# Shaping a minibinder around a loop phenylalanine

A phenylalanine on a loop was the most distinctive residue of this site on the target, 2-amino-4-hydroxy-6-hydroxymethyldihydropteridine diphosphokinase from Actinomycetota. All structures and changes in binding described here were computed, not measured.

Target sequence: MTHVVLSIGANLGDAETMVYQTINQLSEILKESKASRIYQTAPVGIEDQPEFFNAVVVGEWSGTAYELLKRTSKLEEAAGREREIRWGARTLDIDIVSFGDEVSFEPELTLPHPRAHERLFVLVPWLEVEPDATLVGKGSVRFIADELQAAGVGL

Starting binder: RSMSLEEILEELKEMKEEAKELMKSPVVGPLAKLLLKAIEKFEKEVEKAIEEAEENGEEDAEEVEEEMMKYYDVFYDFLVDFVEAAR

This is the structural model for those sequences.
Amino acid sequence: MTHVVLSIGANLGDAETMVYQTINQLSEILKESKASRIYQTAPVGIEDQPEFFNAVVVGEWSGTAYELLKRTSKLEEAAGREREIRWGARTLDIDIVSFGDEVSFEPELTLPHPRAHERLFVLVPWLEVEPDATLVGKGSVRFIADELQAAGVGL
Amino acid sequence: RSMSLEEILEELKEMKEEAKELMKSPVVGPLAKLLLKAIEKFEKEVEKAIEEAEENGEEDAEEVEEEMMKYYDVFYDFLVDFVEAAR
């Protein structure tokens, strides 16, 4: 079993419900899963964009990182097909933030996630469920989140 | 960012030297070793692509360069992270 950290985001349609449903689906896939609250987060940049909803789910996975990616990709595809079928729009993003201590340099499966350490909408929900979390190669998640907050990065 | 295969190869050589230096770090040394091995393997793939382009003309050169750039970007990001962590 490998300890995995997943980040969930949505901003199209009924995004909060989408995140809630995804948490439930992931709880059926992972053993001993724990989920953060659902956070309403502001998009960066242009005004009038839909609000994002974000959460983190952690748990134990028995397969490979590639098998997990296939499962999460299927969930993303199903969500897009159900609500937004035009222009490849996606109503759901599921990112593998970490997969144990694995490091992968493959572009389609980069581990740990190459941008998670820049994103308070990932780090804050993660710290809710794992206050002592660390990222391989980057260190304490709390320290990283504190630095982002001090620099004025928002949730 | 658009680089030729030869430019990618030269950048990979510089990245290898930085990774070797990072291997001395107690914080990131083991990870830098993994990165160096990945860069070395990829460097051989770039060299092969250059040879194939010279033998068969530069058909699909732009597509091959774009694919190679995806790996370059991943390696670059890890190096930046390791330099920061080693401070």

The binder had 87 residues, so every position above 100 belongs to the target. That phenylalanine, Phe105, lay among Leu35 and Ala38 of binder helix 2 and Val74, Phe75 and Phe78 of helix 3. Each candidate was made from the best design so far, called the parent, and compared with it.

## Helix 3 and its neighbours

Editing binder Asp81 to Ser left predicted binding essentially unchanged. Packing and a salt bridge with target Lys138 gave way to hydrogen bonds with His117 and Lys138, apparently an even trade. The parent stayed.

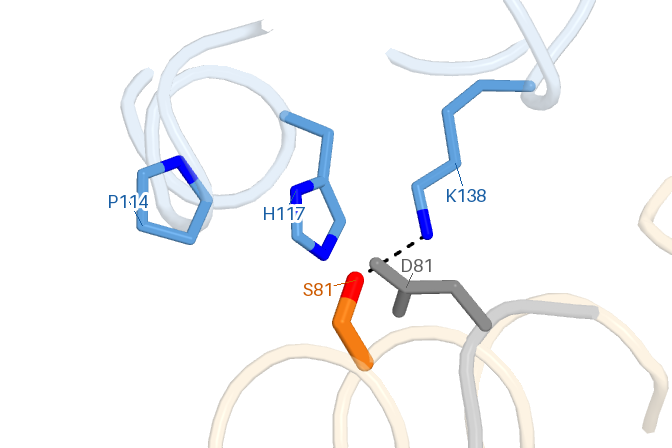
Asp81 to Ser, with the old side chain gray, the new one orange, and target Pro114, His117 and Lys138 blue. Throughout, dashed lines are the polar contacts of just the one model drawn; some don't hold up in repeat predictions, and the text doesn't count them.

With Val74 to Ser and Phe78 to Leu, predicted binding was greatly reduced. In the parent, both residues touched target Phe105, with Val74 also reaching Pro107 and Phe78 reaching Thr110. The candidate could not be placed reliably, perhaps because too much nonpolar surface had gone.

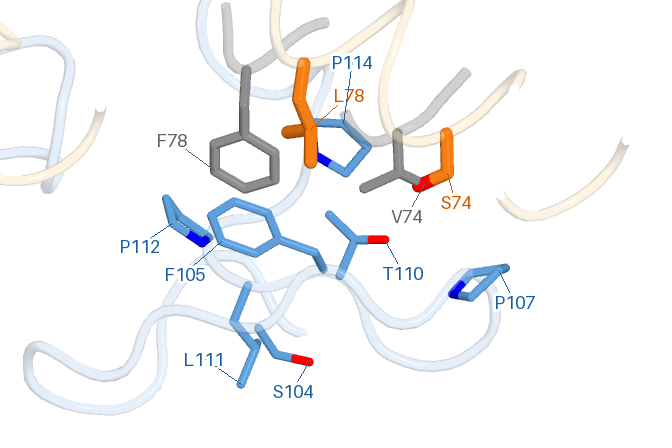
Phe78 to Leu and Val74 to Ser, near target Phe105, Pro107 and Thr110.

Leu31 to Met with Asp77 to Trp roughly matched the parent in silico and was not kept. Position 31 moved from target Val136 to Val103 and Gly137, while Trp77 reached Pro114, where the aspartate had lacked a steady partner. Added contact brought no evident benefit.

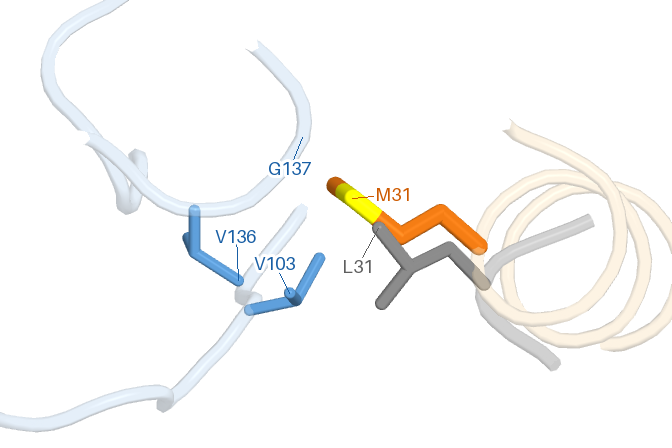
Leu31 to Met, beside target Val103, Val136 and Gly137.

The candidate carrying Val74 to Ile and Phe78 to Tyr underperformed badly in silico. No dependable binding arrangement replaced the original packing against target Phe105, Pro107 and Thr110. Both edits added only a little bulk, suggesting a tight fit, though neither was tested alone.

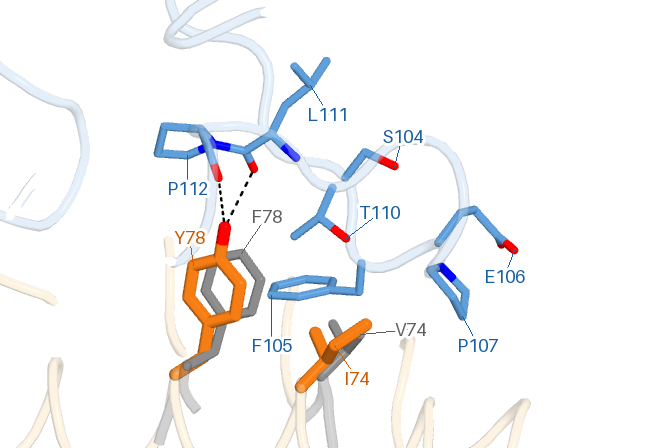
Phe78 to Tyr and Val74 to Ile, near target Phe105, Pro107 and Thr110.

## The surface facing target Gly137 and Pro114

Phe82 to Trp improved predicted binding, and this candidate became the parent. The phenylalanine had made no lasting target contact, whereas tryptophan lay against Phe105 and Gly137. Its larger ring system probably bridged a gap between those loop segments.

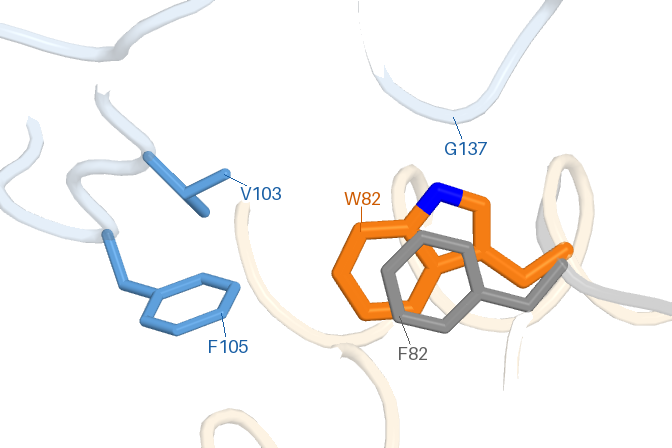
Phe82 to Trp, with target Val103, Phe105 and Gly137.

Predicted binding stayed level after Trp82 to Tyr, so tryptophan remained. Tyrosine only grazed target Val103 and Phe105, in place of firmer packing against Phe105 and Gly137. The contacts did not explain why it did equally well.

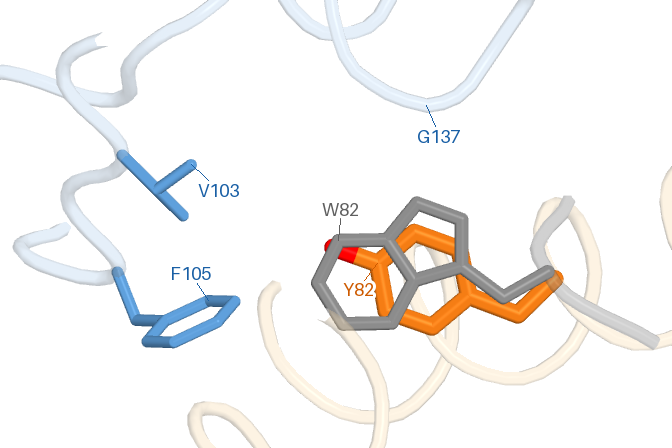
Trp82 to Tyr, with target Val103, Phe105 and Gly137.

Asp77 to Pro sharply reduced predicted binding. The aspartate had merely brushed target Pro114 and Arg115, and proline made no steady contact. Such a small loss suggested another cause: proline lacks the backbone amide hydrogen that helices rely on, and may have distorted helix 3.

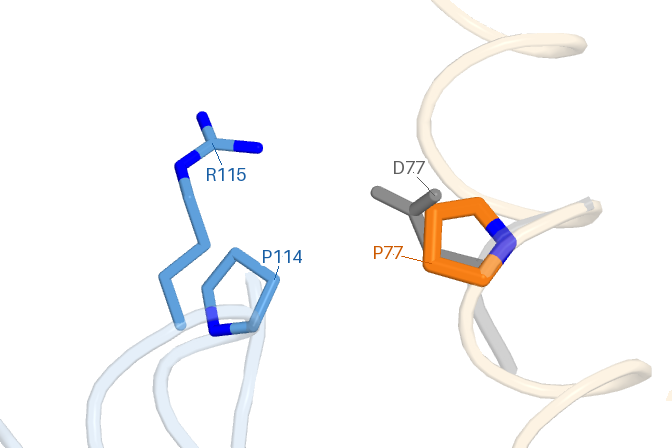
Asp77 to Pro, opposite target Pro114 and Arg115.

Glu45 to Lys together with Asp81 to Asn outperformed the parent in silico, and both edits were carried forward. Position 45 had no steady target contact before or after. Asn81 gave up the salt bridge to target Lys138 but hydrogen-bonded to the Pro114 backbone and to His117, against which it also rested. Its own backbone bonded to Lys138. An amide can both donate and accept hydrogen bonds, which plausibly suited this polar patch, although the two edits were never separated.

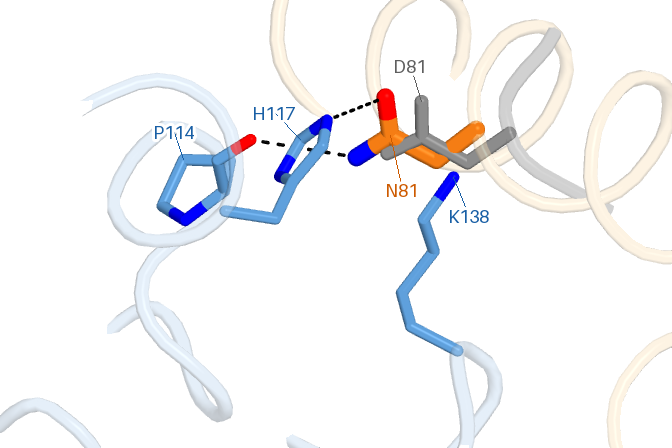
Asp81 to Asn, among target Pro114, His117 and Lys138.

## Around target Phe105 and Pro107

Predicted binding fell steeply with Tyr71 to Trp and Ala85 to Ser. Trp71 still met target Pro107 but lost the tyrosine's hydrogen bond and packing with Glu106. Position 85 went from skimming Gly137 and Lys138 to skimming only Lys138. Elsewhere, binder Ala38 and Phe75 left Phe105, while Leu34 settled against it and Leu31 moved there from Val136, suggesting that the interface had shifted.

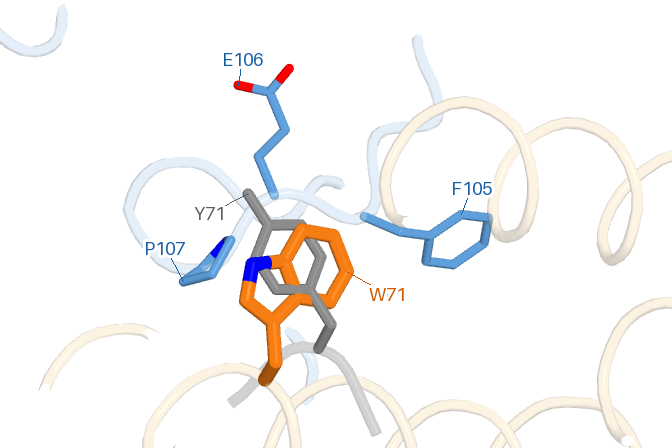
Tyr71 to Trp, beside target Phe105, Glu106 and Pro107.

Ala38 to Leu with Val74 to Gly underperformed by a wide margin in silico. Both original residues had touched target Phe105, and the valine also Pro107, but the candidate had no reliable placement. Leucine may have crowded the ring, while glycine may have left a cavity and loosened the helix.

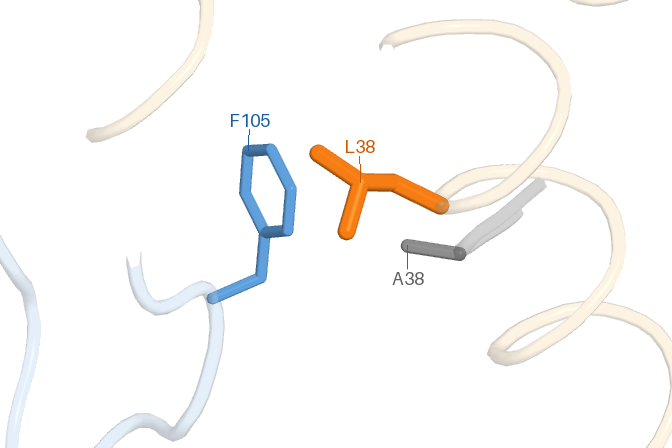
Ala38 to Leu near target Phe105, with the candidate overlaid on the parent's pose.

## The nonpolar core and the polar edge

Combining Phe75 to Ser with Asn81 to Val greatly reduced predicted binding. Ser75 lost contact with target Phe105, and Val81 touched His117 and Lys138 without the asparagine's hydrogen bonds. Binder Tyr71 also lost its bond to Glu106. New packing of binder Leu34 and Phe42 against Phe105 evidently did not compensate.

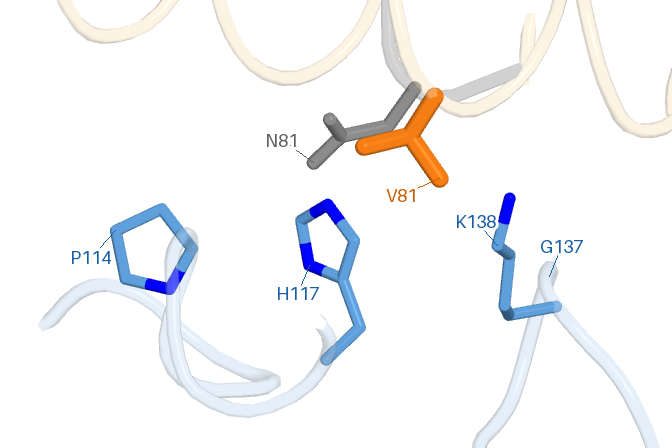
Asn81 to Val, with target Pro114, His117 and Lys138.

For Leu34 to Trp with Asn81 to Tyr, predicted binding was reduced. Position 34 exchanged a glancing contact with target Phe105 for packing against Val103. Tyr81 leaned on His117 and Lys138 and bonded to the Val136 backbone, possibly a poor substitute for the asparagine's network, though Trp34 could also have contributed.

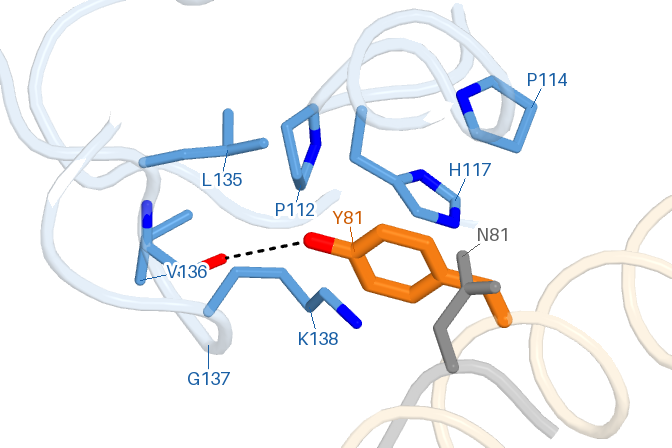
Asn81 to Tyr, with target His117, Val136 and Lys138.

Leu31 to Arg and Val74 to Glu caused a large drop in predicted binding. Leu31 had rested on target Val136, and Val74 on Phe105 and Pro107. The candidate's position was uncertain, consistent with the cost of putting charges against nonpolar surfaces.

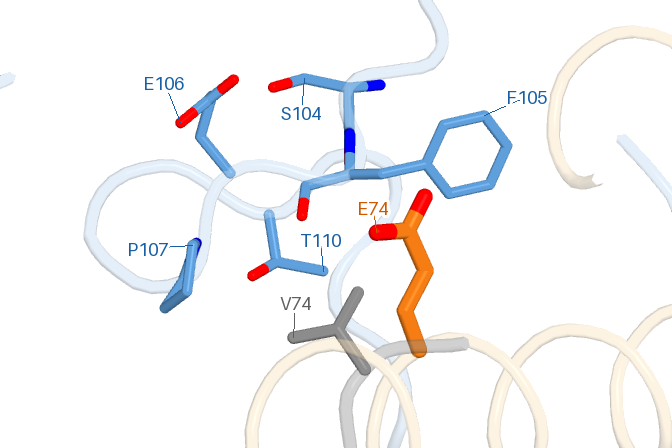
Val74 to Glu near target Phe105, Glu106 and Pro107, with the candidate overlaid on the parent's pose.

The pairing of Val74 to Leu and Asn81 to Trp strongly underperformed in silico. No trustworthy complex emerged to compare with the parent's packing at target Phe105 and Pro107 or its hydrogen bonds around His117. Either larger side chain might have been too bulky.

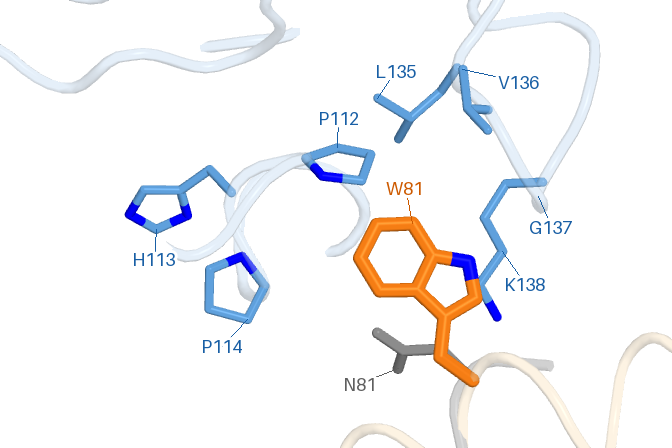
Asn81 to Trp, near target Pro114, Val136 and Lys138.

Asp77 to Pro with Asn81 to Asp left predicted binding far lower. In this parent, Asp77 touched target Pro114 and formed a salt bridge with Arg115, next to the hydrogen bonds of Asn81. The candidate could not be positioned with confidence. Proline was the likelier cause, having been harmful alone, but aspartate also lacked the amide's hydrogen-bond donor.

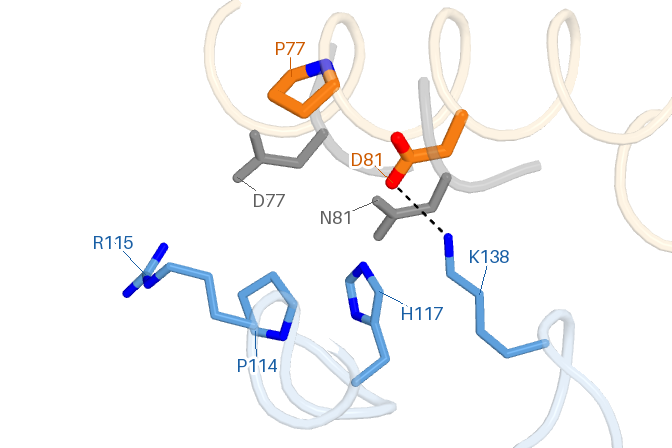
Asn81 to Asp and Asp77 to Pro, with target Pro114, Arg115, His117 and Lys138.

## The target loop from Ser104 to Pro112

Glu47 to Arg with Phe78 to His improved predicted binding, and both edits were kept. Neither residue at position 47 engaged the target steadily. His78 retained the phenylalanine's packing against target Phe105 and Thr110, gave up Pro112, and added hydrogen bonds to the backbones of Ser104 and Leu111. Binder Leu34 also gained packing with Phe105, and Trp82 with Val103. Histidine probably suited the spot by offering polar atoms on a flat ring, although its effect was not isolated from that of Arg47.

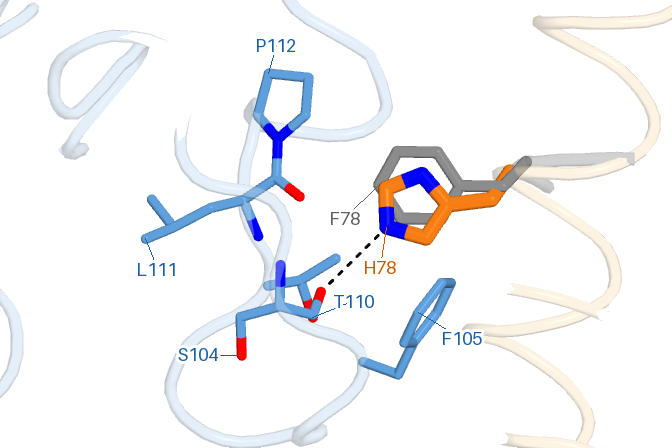
Phe78 to His, with target Ser104, Phe105, Thr110 and Leu111.

## The whole interface

The best design combined Glu45 to Lys, Glu47 to Arg, Phe78 to His, Asp81 to Asn and Phe82 to Trp. It far outperformed the starting binder in silico, and its interface was predicted with confidence.

Final binder: RSMSLEEILEELKEMKEEAKELMKSPVVGPLAKLLLKAIEKFEKKVRKAIEEAEENGEEDAEEVEEEMMKYYDVFYDHLVNWVEAAR

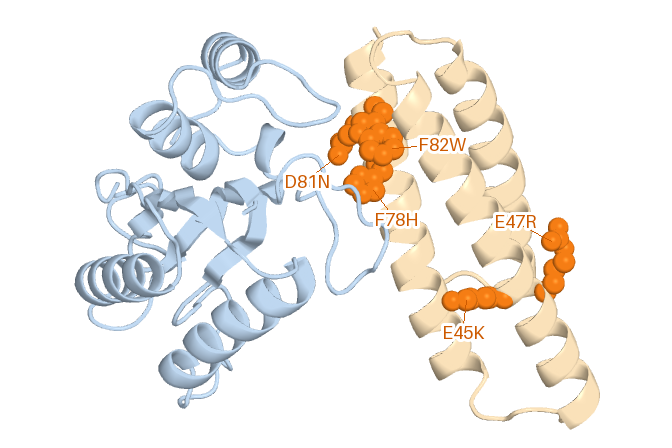
The final complex, with the target pale blue, the binder pale orange and side chains that differ from the start as orange spheres.

The predictions favored a close nonpolar enclosure for target Phe105, built from binder Leu34, Leu35, Ala38, Val74 and Phe75 and extended by tryptophan at 82, where tyrosine did about as well. Around it, they favored side chains that both packed and made polar bonds: Tyr71 toward target Glu106, Asp77 toward Arg115, His78 toward the loop backbone, and Asn81 toward Pro114 and His117.

They disfavored proline at 77 and every candidate that replaced Val74, whether with something smaller, larger or charged. Candidates that lost Tyr71 or Phe75, or placed a nonpolar or aromatic residue at 81, also underperformed. Apart from proline, these cautions came from paired edits, so they applied more firmly to the combinations than to any single side chain.